The target is an HTH AsnC-type domain-containing protein, from a family of helix-turn-helix transcriptional regulators. The site considered here consists of a helical stretch, a short loop and the strand that follows, and the binder is a nanobody (VHH).

Target sequence: MAKKLRHNEEGGKESDERGAPMSAESKNPPSLNGLDAVDLALLAELAANARVTGAALAKRVGVAESTCAKRMQLLRDRGVITGFTTQMNLAALGRPIQAVIAVRLVSHNRDHVLRFHDTLTAIPGVLTVFHVAGENDYLLHVAVTSPEQLRDLVLEHINVHPGVRHTETQLVFSVMPGAGIFAG

Starting nanobody: QVQLVESGGGVVQPGRSLRLSCAASGFTGTIVWEGWYRQAPGKQRELVASIRLSSGSTNYADSVKGRFTISRDNSKNTMYLQMNSLKPEDTAVYYCAKMEDSPRGSDDRYWGQGTQVTVSS

Folding the sequences together gives this model.
Amino acid sequence: MAKKLRHNEEGGKESDERGAPMSAESKNPPSLNGLDAVDLALLAELAANARVTGAALAKRVGVAESTCAKRMQLLRDRGVITGFTTQMNLAALGRPIQAVIAVRLVSHNRDHVLRFHDTLTAIPGVLTVFHVAGENDYLLHVAVTSPEQLRDLVLEHINVHPGVRHTETQLVFSVMPGAGIFAG
Amino acid sequence: QVQLVESGGGVVQPGRSLRLSCAASGFTGTIVWEGWYRQAPGKQRELVASIRLSSGSTNYADSVKGRFTISRDNSKNTMYLQMNSLKPEDTAVYYCAKMEDSPRGSDDRYWGQGTQVTVSS
């Protein structure tokens, strides 16, 4: 038995993430678009808790802290980690009403579509814009202070755009996180 | 079945006034929003004035504030745009639009055919 995983991708030549702890690495896909088992383990830990300390993260993944820090920087430089944000209770912030607004355009000219994206993402209260296939062109997830503000958003920020043919608004009763991509 | 018909466009000299009308028929739901748009040659259609029917609240493009007034006759589903102190840059095809709220929580926008306004000396 390799007496130890040195934990040191930093120790010059790796004892390879796939080498000495062979069982676990041999059961994973060899790599996913250049992400090895260490990268995926880091991502899984961060998906569960992005405020984990570098020391705790390294310990949980089974690598040296310097290796962990280097891998984190590489994941960010490659655009795999795109950022970190805070989850918030929107009702506690005075926005208890959420909705999904479906939007259908009369025209799909490329220049009009690109400019419309910018318009939608800039609307106060819009949380996420989905550009979708099918009968609708966009779905907007929004949070507002009141039913009146919801109608204002639709009529004053979406409907004013001459390309809009149809909107449909559905109230959201709750938003629940899914299992994500690292479940299992 | 839904019809919006604009009228009142024409050719006028700078500084004069026009009043546009938009008559509506064939709506089965509630009209919740009405607006006037304009499109000059080679330009995108832009909002000029709007009115929210529930509150009567109005909104105007900066370029027409103080000169244009949107109003409606609640009894006839007719919307008006009073255009005062007209300028050559107001030359455009003017369109009325209305948004109908349906029982299923959706909104459909309808357009008129447009009426030409030309301001020239």

All structures and binding outcomes here were computed, not measured. Residues are numbered sequentially along each chain, not by an antibody scheme.

At the start, the binder's CDR1 and CDR2 met the target helix around L155, and its framework covered target V160 and P162. CDR3 ran along the target strand from R165 to T169. Each variant carried one swap and was compared with the baseline, the best design up to that point.

## Variant 1: V32I

By the model's reckoning, V32I in CDR1 made a weaker binder than the baseline. Valine had rested against target L155. Isoleucine adds just one carbon, which may have crowded that spot, but the variant had no reliable pose to confirm this.

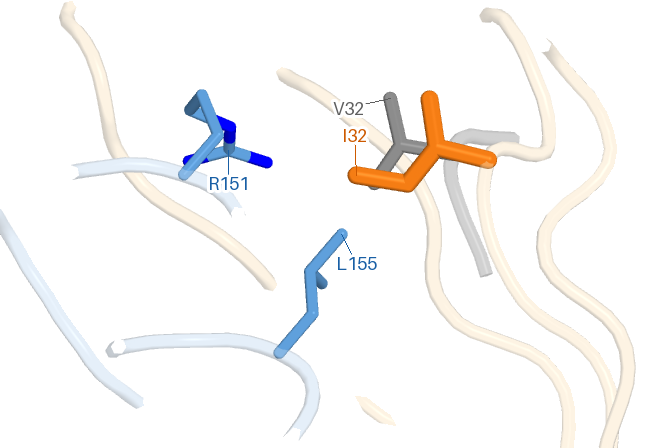
V32I is shown with the old side chain in gray, the new one in orange, and target R151 and L155 in blue. Dashes in these pictures mark polar contacts in a single prediction; the text follows the consensus of the predictions, so the two can differ.

## Variant 2: G105P

Against the baseline, G105P in CDR3 came out weaker in predicted binding. Glycine had made a backbone hydrogen bond with target T169, and the variant could not be placed with confidence. Proline lacks an amide hydrogen and restricts the backbone, either of which could disturb strand pairing.

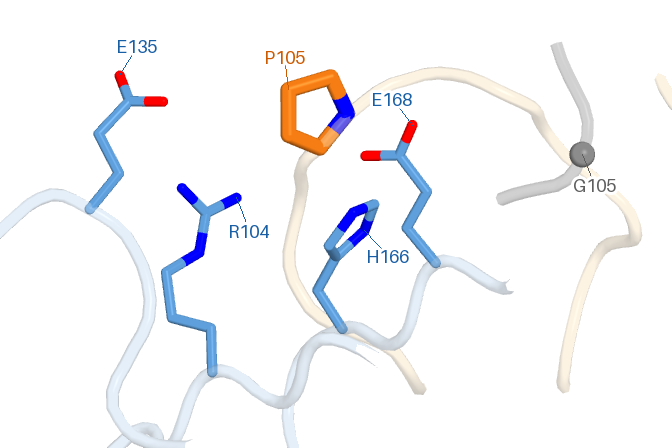
G105P is laid onto the earlier design's pose, near target H166 and E168.

## Variant 3: G105N

With G105N, predicted binding deteriorated. No dependable pose showed whether the bond to target T169 survived. Since asparagine keeps its amide hydrogen, the two swaps together suggested that glycine's small size or backbone freedom mattered.

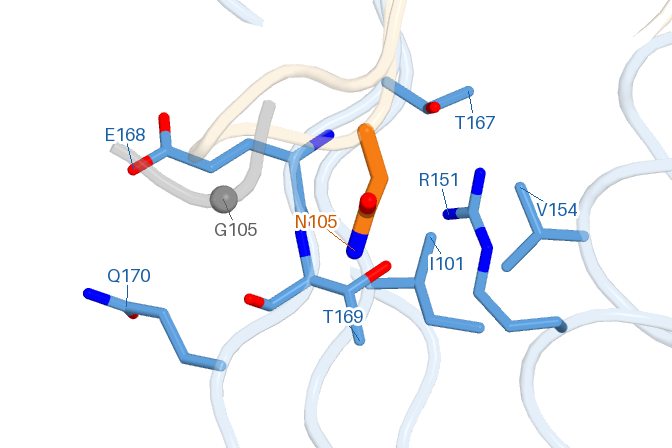
G105N is laid onto the earlier design's pose, near target T167, E168 and T169.

## Variant 4: W33F

Relative to the baseline, W33F in CDR1 weakened the modelled association. Tryptophan had lain against target L155. A smaller ring may have covered the helix less well, although the variant's placement was uncertain.

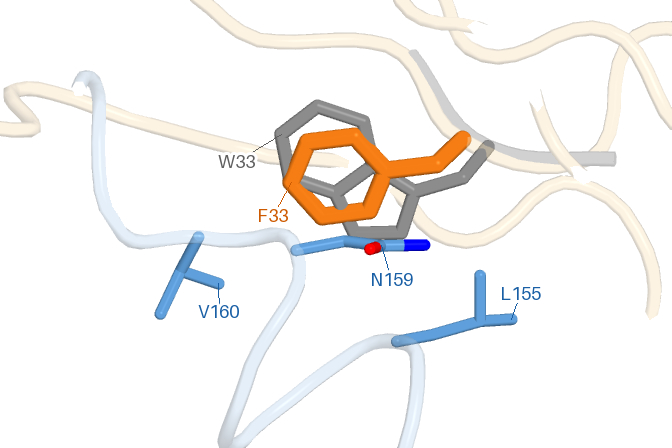
W33F is shown with target L155, N159 and V160.

## Variant 5: R52K

R52K in CDR2 was predicted to be a worse binder. Arginine had formed salt bridges with target D152 and E156 while touching L155. Lysine keeps the charge but may span two carboxylates less easily than a broad guanidinium group; no trustworthy pose was available to check.

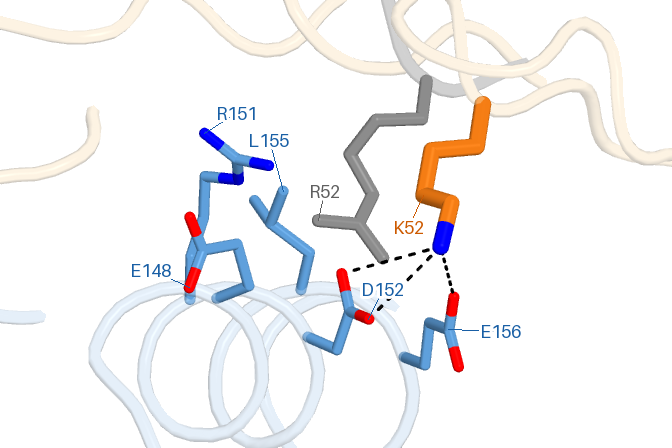
R52K is shown with target D152, L155 and E156.

## Variant 6: D107Y

The model rated D107Y in CDR3 a stronger binder than the baseline. Aspartate had made a salt bridge with target R151 and hydrogen bonds with H166 and T167. Tyrosine kept only the backbone pairing with T167, but settled against target V154 and L155. Covering this hydrophobic patch plausibly outweighed the lost polar contacts.

Elsewhere, binder R109 gained hydrogen bonds to the backbone of target P162 and V164, while binder W33, Y37 and R52 lost some packing. D107Y was carried forward.

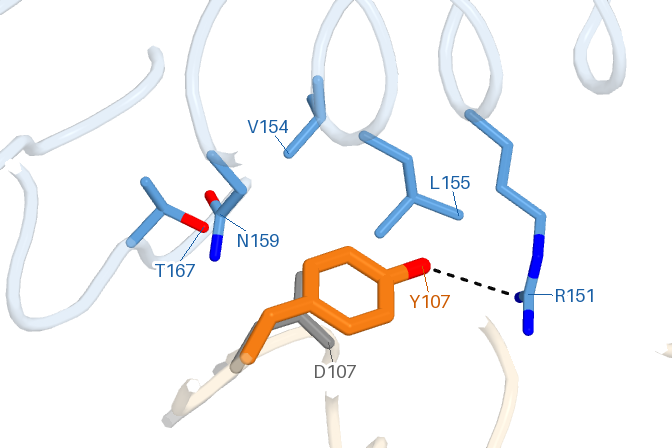
D107Y is shown with target R151, V154, L155 and T167.

## Variant 7: R109F

Against the new baseline, R109F in CDR3 was far weaker in predicted binding. Arginine had hydrogen-bonded to the backbone of target N159, H161, P162 and V164, where the helix gives way to the loop. The variant had no reliable pose, but a phenyl ring cannot donate such bonds, which probably contributed.

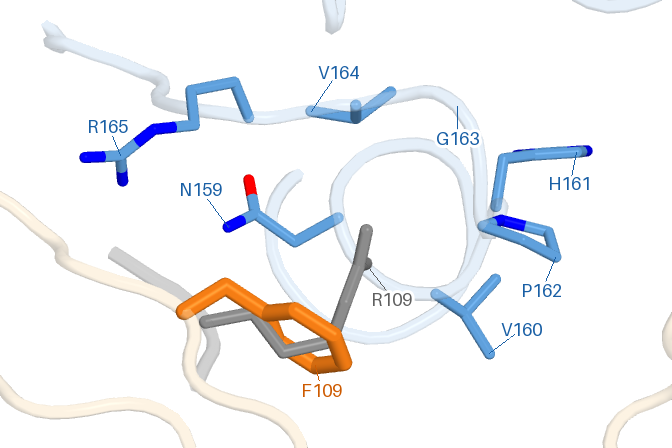
R109F is laid onto the earlier design's pose, beside target N159 through R165.

## Variant 8: R52H

For R52H, computed binding declined. Histidine touched target L155 and E156 and hydrogen-bonded to D152, but the salt bridges were gone, as expected of a mostly neutral ring. Taken with the lysine result, this suggested that both the charge and the shape of arginine counted.

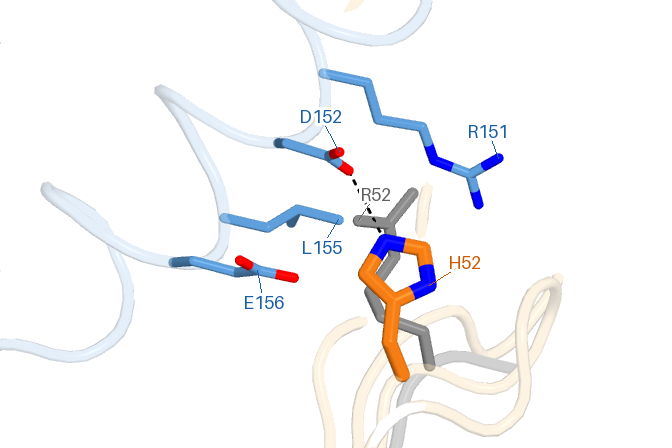
R52H is shown with target R151, D152, L155 and E156.

## Variant 9: M99I

M99I in CDR3 strengthened the modelled association. Methionine had contacted target N159 and V160, whereas isoleucine contacted L155 and N159, so its branched shape may have fitted the helix better. Binder R109 also regained a backbone pairing with target R165, while binder S106 lost its packing against target E168. M99I joined D107Y in the baseline.

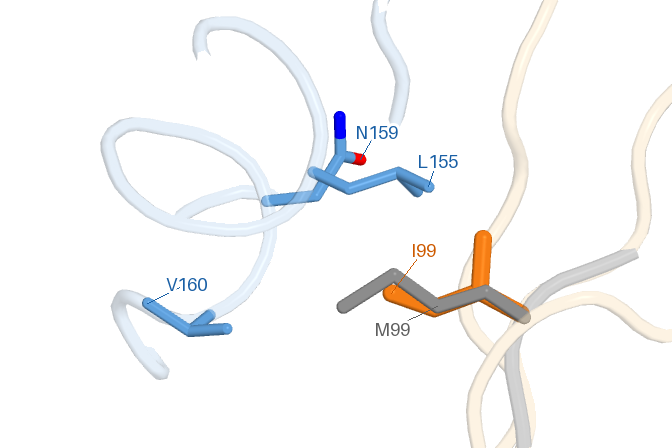
M99I is shown with target L155, N159 and V160.

## Variant 10: R109T

R109T was predicted to be a roughly neutral change. Threonine gave up arginine's bonds to the backbone of target N159, H161 and V164, but made its own hydrogen bond to N159 and kept the pairing with R165. A small polar residue apparently sufficed, though the contacts did not fully explain why the losses cost so little. The baseline kept arginine.

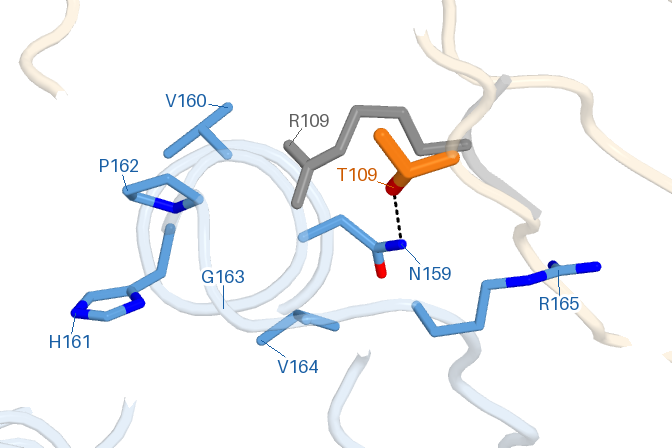
R109T is shown with target N159 through R165.

## Variant 11: Y107K

By the model's reckoning, Y107K was a far weaker binder than the baseline. Lysine retained the backbone bond with target T167 and contact with N159, but no longer covered V154 and L155. Binder D108 and R109 also lost contacts with the target strand. Both charged residues tried at 107 thus trailed tyrosine, consistent with a need for hydrophobic cover.

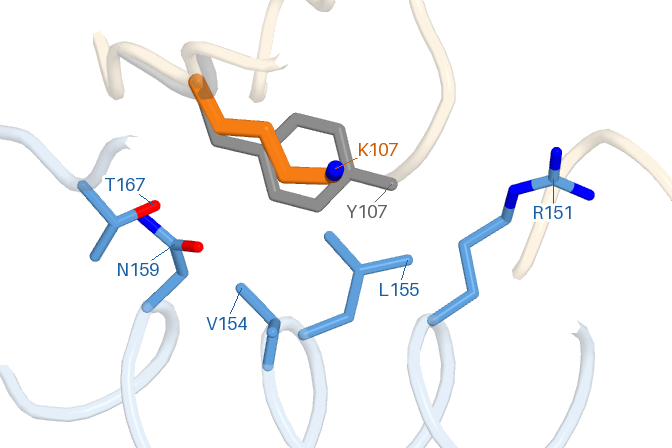
Y107K is shown with target V154, L155, N159 and T167.

## Variant 12: R109K

Compared with the baseline, R109K came out stronger in predicted binding. Lysine preserved the bonds to the backbone of target N159, H161 and V164 and the pairing with R165, while losing contact with P162. Its compact ammonium group may have suited the clustered carbonyls at the helix end, but no new contact accounted for the gain. The baseline became D107Y+M99I+R109K.

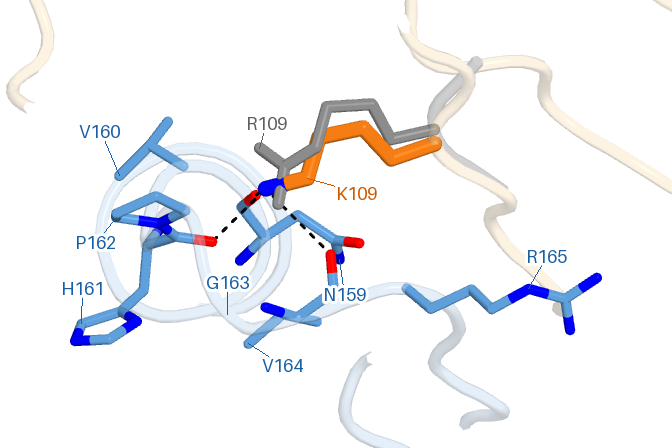
R109K is shown with target N159, H161, P162, V164 and R165.

## Variant 13: S106R

With S106R in CDR3, predicted binding stayed about the same. Serine had only grazed the target strand. Arginine lay against target H166 and hydrogen-bonded to it, but binder D108 lost its own bond to that histidine. The two effects may have cancelled, and the swap was not kept.

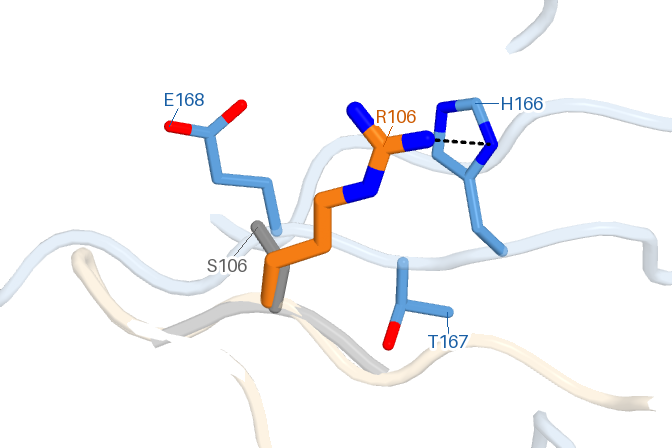
S106R is shown with target H166, T167 and E168.

## Variant 14: K109Y

K109Y greatly weakened the modelled association. Tyrosine leaned on target N159 and R165 and maintained the strand pairing, but lost lysine's bonds to the backbone of N159, H161 and V164. As with phenylalanine, a bulky ring seemed ill suited to this polar niche.

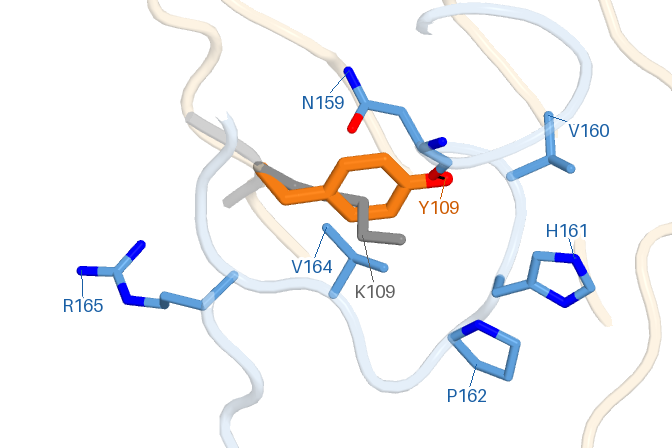
K109Y is shown with target N159, H161, V164 and R165.

## Variant 15: D108Y

D108Y in CDR3 was predicted to bind worse. Aspartate's hydrogen bond to target H166 gave way to ring packing against the same residue. The polar interaction appeared to be worth more, even though binder Y37 and R52 gained packing elsewhere.

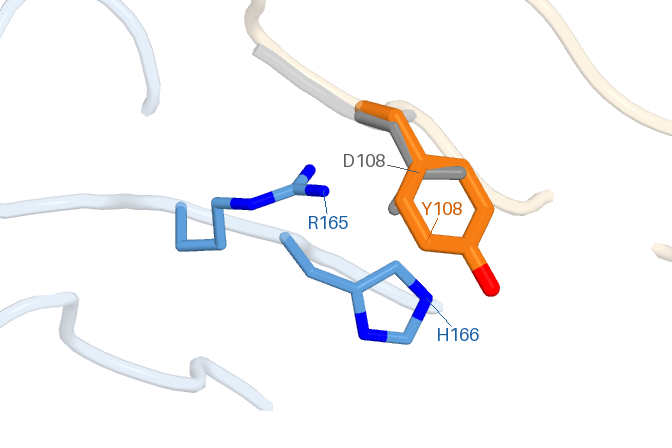
D108Y is shown with target R165 and H166.

## Variant 16: K109D

The model judged K109D a far weaker binder than the baseline. Aspartate lost lysine's bonds to the backbone of target N159, H161 and V164, yet hydrogen-bonded to N159 and paired with R165, much as the tolerated threonine had. The likely difference was a negative charge facing carbonyl oxygens.

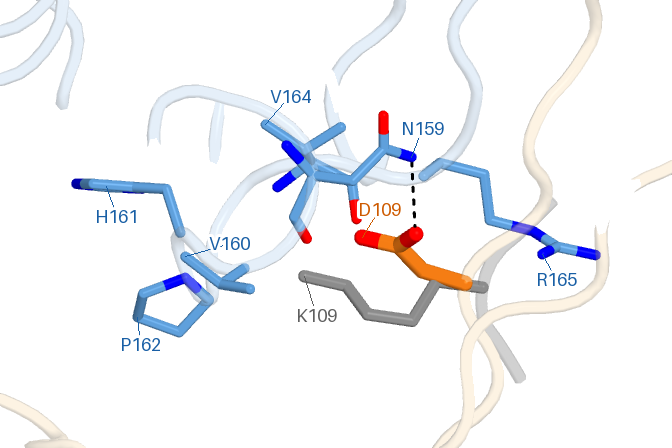
K109D is shown with target N159, H161, V164 and R165.

## The final design

The best design was D107Y+M99I+R109K, with all its swaps in CDR3. It was predicted to bind far better than the starting nanobody, and its interface was modelled with confidence.

Final sequence: QVQLVESGGGVVQPGRSLRLSCAASGFTGTIVWEGWYRQAPGKQRELVASIRLSSGSTNYADSVKGRFTISRDNSKNTMYLQMNSLKPEDTAVYYCAKIEDSPRGSYDKYWGQGTQVTVSS

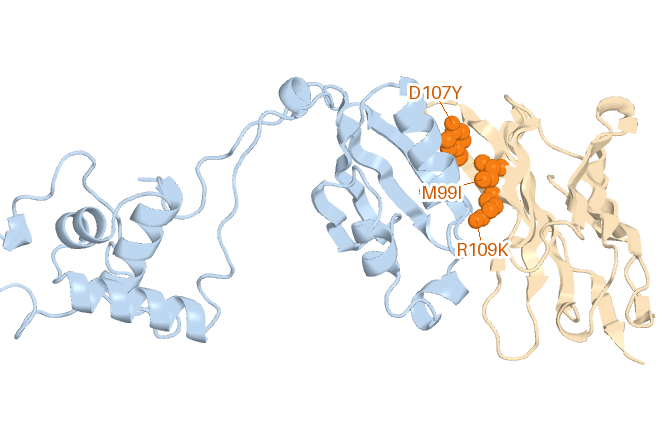
The final complex is shown with the target in pale blue, the binder in pale orange, and side chains that differ from the start as orange spheres.

## What this target wants

The predictions favored a CDR3 that paired its backbone with the target strand, binder positions 105, 107 and 109 meeting target T169, T167 and R165. They also favored hydrophobic cover for the helix, with tyrosine at 107 over target V154 and L155 and isoleucine at 99 against L155 and N159. At binder position 109, lysine did best against the exposed target carbonyls, with arginine and threonine behind it.

Around this core, the preferred binder residues were R52 for target D152 and E156, D108 for target H166, and G105, V32 and W33 as they stood. Position 106 tolerated arginine without benefit. Framework Y37, R45 and W111 contacted target P162 but were never varied.

The predictions argued most strongly against aromatic or acidic residues at 109 and lysine at 107. They also disfavored proline or asparagine at 105, tyrosine at 108, and even conservative swaps at 32, 33 and 52.